# A nanobody against a PAS domain-containing protein

Let us begin with a glutamate. It sat in a loop of our target, a PAS domain-containing protein, carrying a negative charge beside two small alanines and near a largely hydrophobic patch of strands.

The target sequence: MALEWISAVNDTAYISLDKQGRVYVNSAARSLIGLPTNAPFQLTIGYDAAESCLVVAKPEKVKTDAQPFKFDKRAYSKAARRVLEGAGLEDRELPLRFFLIGDGEASKQPHLAYPKGTYAFSLS

The starting nanobody: EVQLVESGGGVVQPGGSLRLSCAASGFTLKGQQVYWYRQAAGIERELIASINIFDKAYYVDSVKGRFTISRDNSENTMYLQMNSLRAEDTGLYYCAARARPGPGGRRFVRYWGQGTLVTVSS

This is the structural model for those sequences.
């Protein structure tokens, strides 16, 4: 059978770093994490070198003294280079796109021991 | 179907060396996050090394400076070179990879080999 139906909606959650040096959280990721669609928001962002992934959370969900990243109402933050520096990827060319690991919170992945309320995104 | 097959395990003296291989089929290792884990008797499987899509390696402190993770994309194989082996390195060694299955895959899945046994005995 060669017929395959195509969905009008791409629901893959991702975070991208674009050529203009911006971090973007797409609509699927915002819906999953519980972030607003047309309002500014903040995210705490970390990096796990062993897993090579970004770990993000709403600031109230995790305990850290790291300053959260501020995103505008279109879900952009002018901080891609800072994220690359923190990830040890500062020599990489943009754009980059990080896709959700699993289908929900990172704490529900049996091999990831991250706090509740966190979500993990990986290049591959 | 994705397969990872480890080889190269065996019995070695303390201070000795072994090179483990992990042959991949059903997907291409180039551009993938890959790992070596080990499991000693009665202990949870632990990550010991990984290499990311840019070939940047990560090592846990207990193996840093003694073990080297690498891959050969032409052979679709990854390796773990283990030098200065100690009794506490004894265990079952697993390779693993993180990939997105199938067309339209929306999440990463971790694939595992069956393991290869390394025994370091004096």

Every structure and effect here was predicted, and none rests on a binding measurement. Numbering runs sequentially along each chain, not by an antibody scheme.

That glutamate was the target's E51, initially met by the binder's Y35, R98 and R110. A script made each mutant from the best design so far, which we will call the parent.

## The tip of CDR3

The first mutant combined R106G and R107Q, and predicted affinity rose sharply. Binder R106 had formed a salt bridge with target D11, whereas glycine made no lasting contact. Q107 lay against the target's G102 and D103, as the arginine had. Perhaps shedding two long, charged side chains let the loop settle more easily. Both mutations were carried forward.

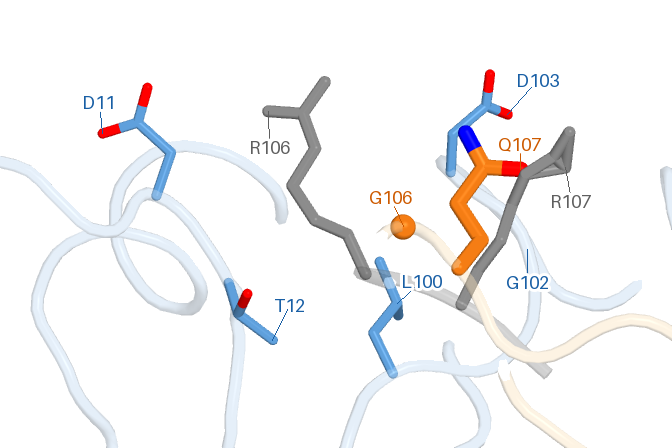
R106G and R107Q, with old side chains gray, new ones orange, and target D11, T12, L100, G102 and D103 blue. The close-ups each come from a single predicted structure, whose polar contacts are dashed; a bond that most other predictions lack is treated as absent in the text.

Next door, G105S was expected to help, and it joined the parent. The glycine had no stable partner, and serine only grazed the target's N10 and T12, hardly explaining the gain. Farther away, the binder's N52 and I53 gained hydrogen bonds to target A49 and S52, respectively.

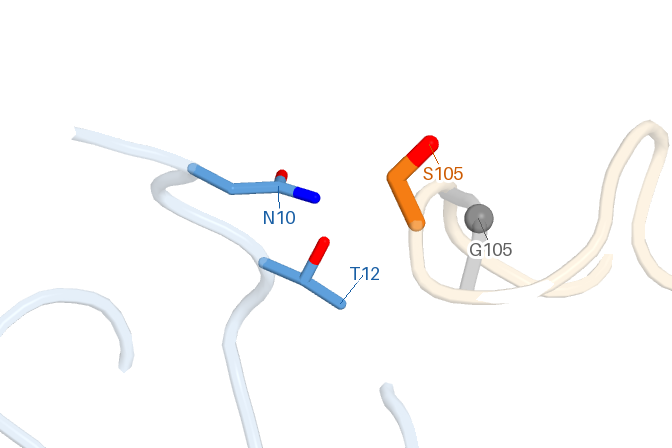
G105S near target N10 and T12, with the old binder laid onto the new pose.

Restoring an arginine with G106R proved far inferior by the score. In this parent, the backbone of G106 hydrogen-bonded to target T12. Arginine recovered the salt bridge to target D11 but lost that bond, and binder F108 lost its backbone bond to target L100. The charge pair apparently could not pay for a disturbed loop.

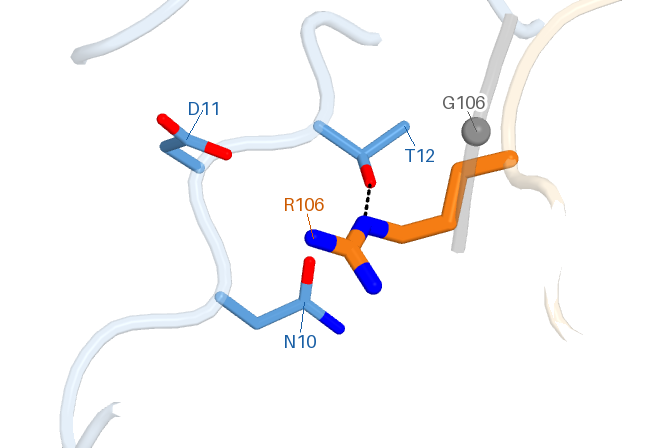
G106R beside target N10, D11 and T12.

## Around the target's glutamate

With R98N, near the base of CDR3, predicted affinity fell steeply. Arginine had gripped target E51 by both side chain and backbone, while reaching target I101 and S122. The shorter, neutral asparagine kept only the hydrogen bond to S122. The pose shifted, and binder Y35 also lost its bond to E51.

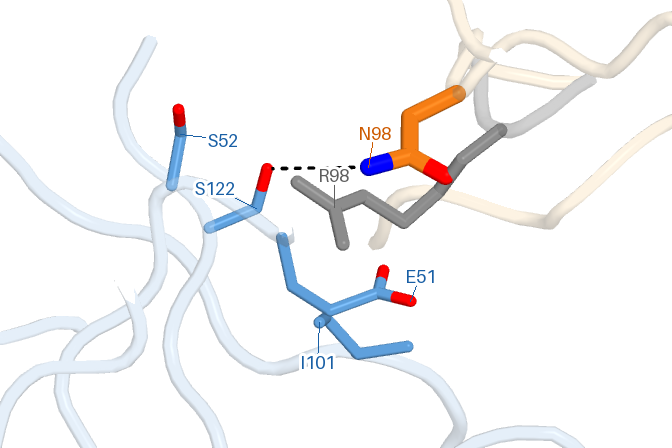
R98N among target E51, S52, I101 and S122.

Pairing F54E in CDR2 with R98T was expected to hurt badly. No reliable pose emerged. The mutant removed the same arginine network and put a charge where a ring had rested on target L89. Either could have been costly, and we cannot divide the blame.

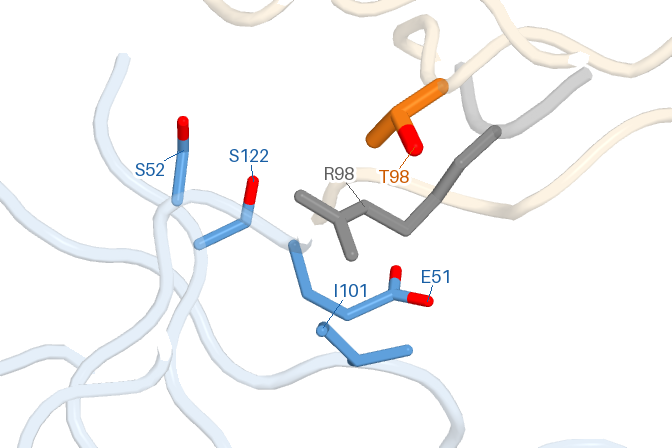
R98T with target E51, S52, I101 and S122.

## CDR2 and the alanine pair

Y58A with Q107R was expected to reduce affinity greatly. Binder Y58 had covered the target's A49 and A50, while alanine scarcely reached A50. In CDR3, arginine only brushed target L100 and G102, where glutamine had packed. Two patches therefore loosened at once.

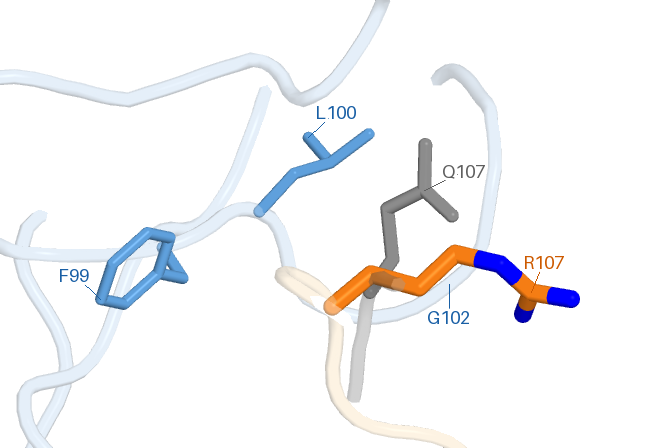
Q107R beside target F99, L100 and G102.

Y58F alone was inferior by the score. The ring still lay across both target alanines, so its contacts did not explain the preference for a hydroxyl. In CDR3, however, G106 lost its bond to target T12, and Q107 slipped off target L100.

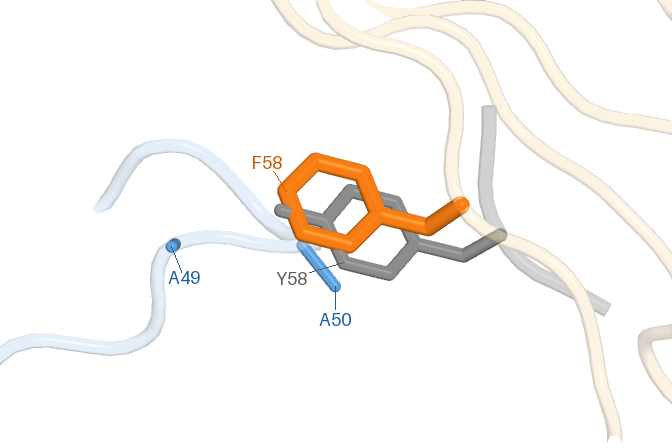
Y58F over target A49 and A50.

Predicted affinity fell a long way with N52R. The binder's asparagine had hydrogen-bonded to the backbone of target A49, and the arginine mutant could not be placed with confidence. A long side chain may have been unable to serve so close a partner.

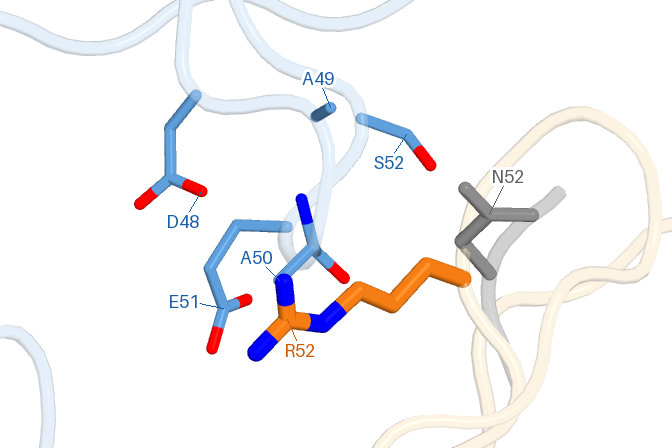
N52R laid onto the parent's pose, beside target D48, A49, A50, E51 and S52.

## Along CDR3

R110K was expected to hurt considerably. Arginine had paired with target E51 while leaning on target H111, and lysine kept only the salt bridge. CDR2's hydrogen bonds also rearranged. Charge alone seemed insufficient, perhaps because arginine's flat guanidinium group suited the histidine ring better.

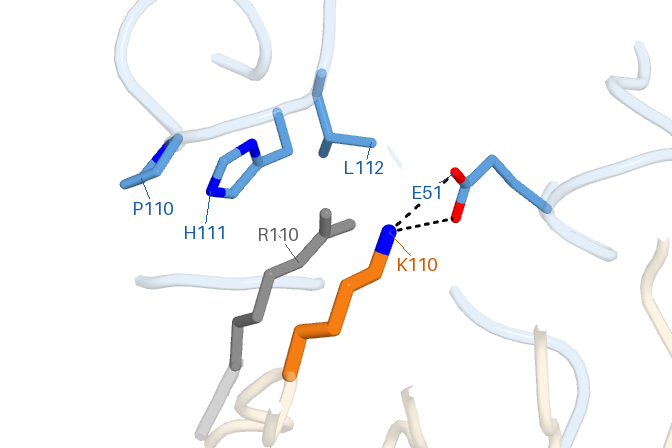
R110K among target E51, P110, H111 and L112.

Adding a methyl group through G106A lowered predicted affinity. Glycine's backbone bond to target T12 gave way to glancing contacts with target T12 and L100. Glycine can adopt backbone angles that other residues resist, and this turn may have depended on that freedom.

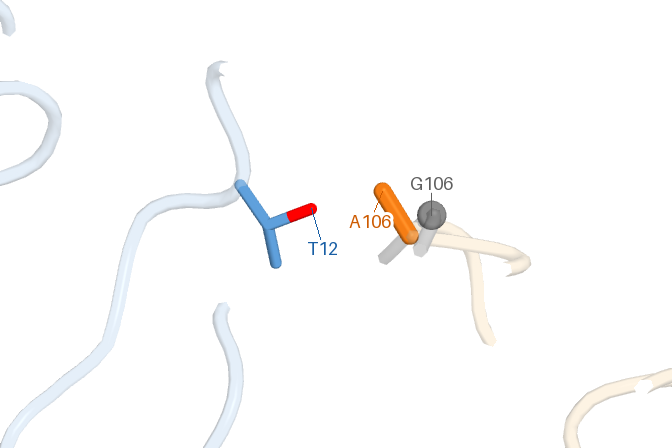
G106A next to target T12.

F108L came out far inferior by the score. Phenylalanine had nestled among the target's F99, I101, S122, L123 and S124, while its backbone paired with target L100 and G102. Leucine yielded no dependable pose. Although hydrophobic, it probably could not fill the space of the broad ring.

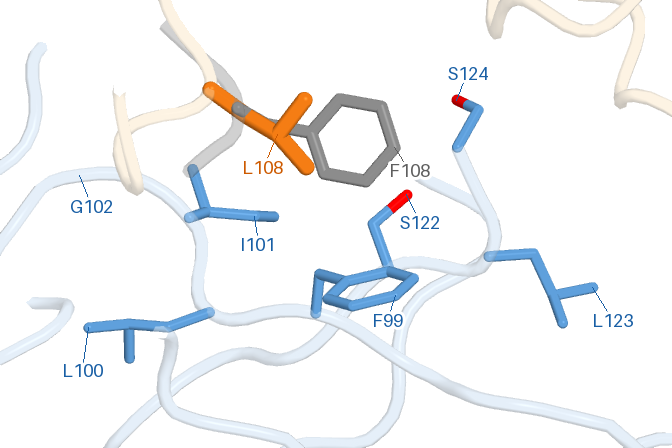
F108L amid target F99, L100, I101, G102, S122, L123 and S124.

Together, G106R and F108Y were expected to reduce affinity severely. The binder's placement became uncertain, leaving no new contacts to interpret. A hydroxyl might have fitted poorly where phenylalanine had packed, but G106R had already been very damaging alone, so tyrosine's own effect remained unknown.

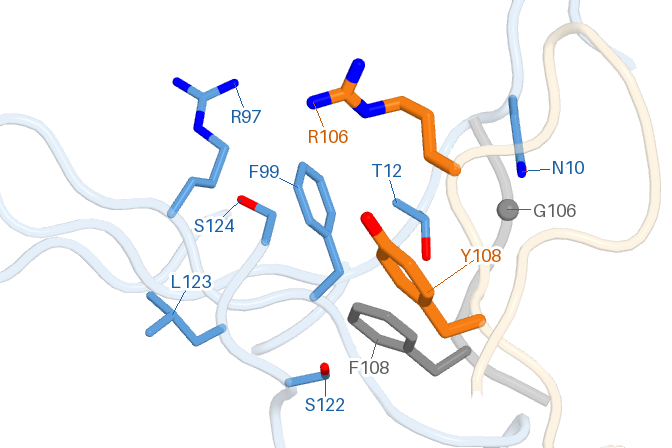
G106R and F108Y, with target residues including T12, F99, S122 and L123.

For G106T with R110Q, predicted affinity fell. Threonine touched target T12 without glycine's backbone bond, and glutamine stayed against target H111 without the salt bridge to target E51. Notice that this pair cost less than R110K alone. That hinted that the histidine contact mattered more than the charge, although a double mutant could not settle it.

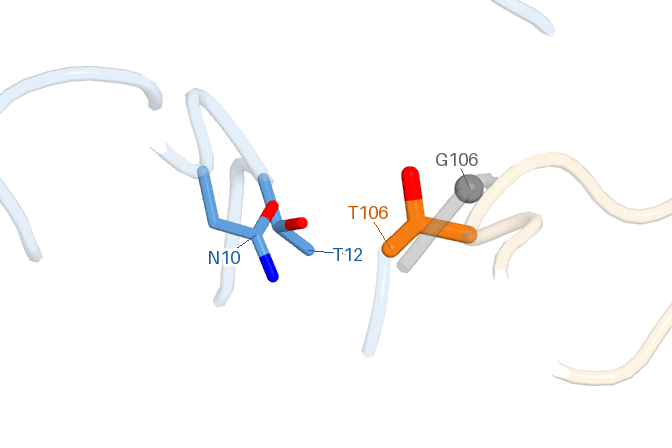
G106T near target N10 and T12.

## The polar contacts of CDR1 and CDR2

Shortening the binder's asparagine with N52S was expected to hurt a great deal. Serine lost the bond to target A49 and made only faint contact with the target's own S52. Neighbouring binder I53 lost both its backbone bond and its packing there, suggesting that asparagine had helped position CDR2.

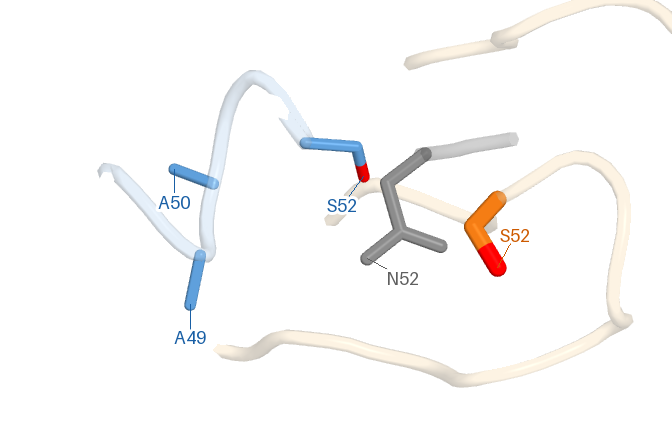
Binder N52S facing target A49, A50 and S52.

The mutant carrying Q33I and R100Y was greatly inferior by the score. In CDR1, Q33 had rested against target E51 and hydrogen-bonded to target S52 and the A50 backbone, which isoleucine's side chain could not do. In CDR3, R100 had lain on target F99. The mutant gave no trustworthy pose, and neither mutation was tested alone.

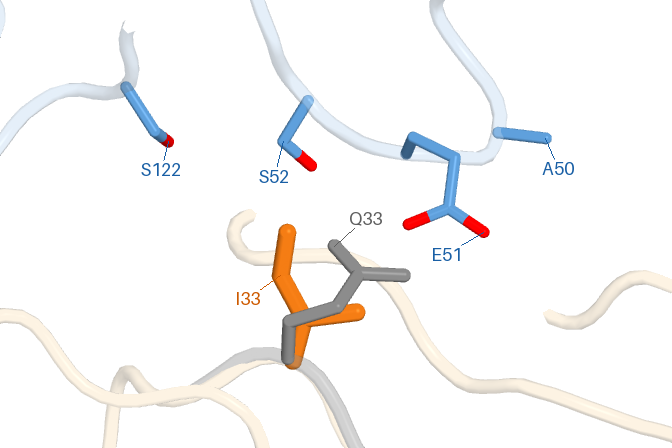
Q33I laid onto the parent's pose, with target A50, E51, S52 and S122.

N52H sent predicted affinity sharply down. Histidine exchanged the bond to target A49 for packing against target S52 and L123, and binder I53 again lost its hold on that serine. Larger and smaller replacements had now fared poorly, pointing to asparagine's particular reach and hydrogen-bond geometry.

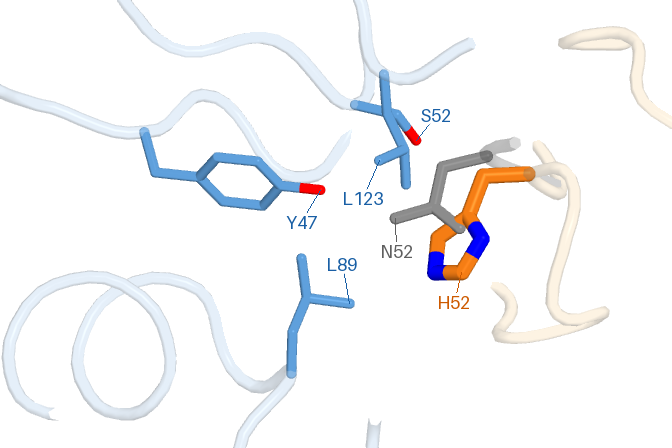
N52H near target Y47, S52, L89 and L123, with the old binder laid onto the new pose.

## CDR3 beside the target's strands

Q107P was expected to enhance affinity, and this mutant became the parent. Proline lay against the target's L100 and G102 just as glutamine had, so new contacts were not the explanation. Its ring restricts the backbone and may have held the loop ready for binder F108 to pair with the target.

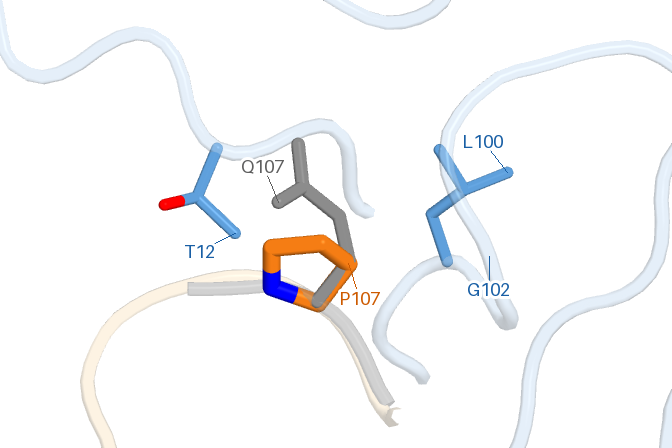
Q107P beside target T12, L100 and G102.

On that parent, R98I was far inferior by the score. Isoleucine packed against target I101 and S122 but offered nothing to target E51, which also lost its hydrogen bond from binder Y35. As with asparagine, removing this arginine seemed to unsettle the surrounding polar network.

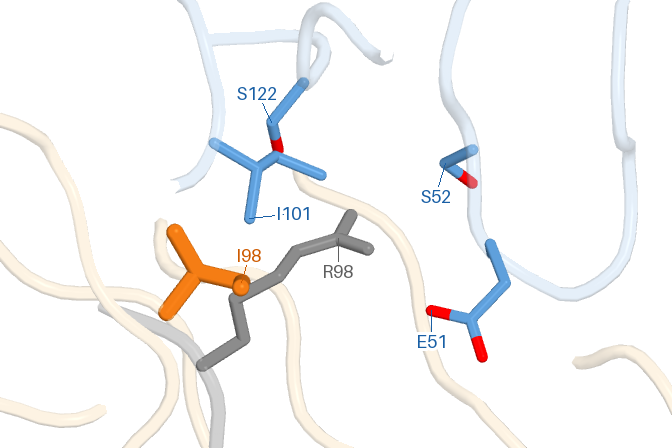
R98I among target E51, S52, I101 and S122.

## The whole interface

The best design carried G105S, R106G and R107P, the last by way of glutamine. It was far superior to the start by the score, and its interface was modelled with confidence.

Its sequence: EVQLVESGGGVVQPGGSLRLSCAASGFTLKGQQVYWYRQAAGIERELIASINIFDKAYYVDSVKGRFTISRDNSENTMYLQMNSLRAEDTGLYYCAARARPGPGSGPFVRYWGQGTLVTVSS

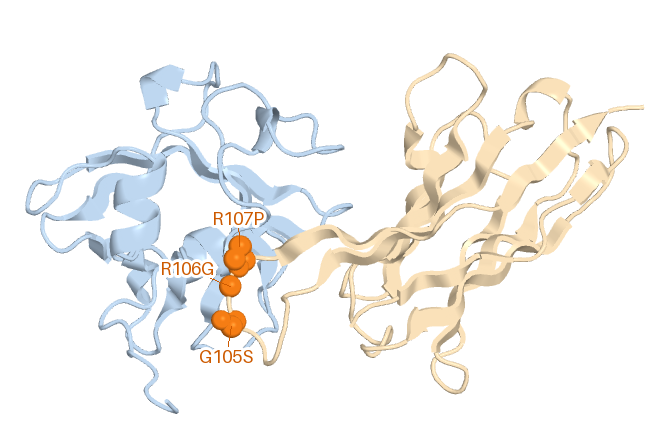
The final complex, with the target pale blue, the binder pale orange, and side chains that differ from the start as orange spheres.

So what did this target want? Around its E51, the predictions favored a polar network from the binder's Q33, Y35 and R98, with R110 also reaching target H111. Against its alanine pair, they favored the binder's compact amide at 52 and tyrosine at 58. Its hydrophobic patch was best served by binder F108, preceded by serine, glycine and proline, whose value probably lay in shaping the loop.

The predictions argued against giving binder position 106 a side chain, removing the long cation at 98, or resizing the asparagine at 52. They also discouraged trusting chemical resemblance, since lysine at 110, leucine at 108 and phenylalanine at 58 all lowered predicted affinity.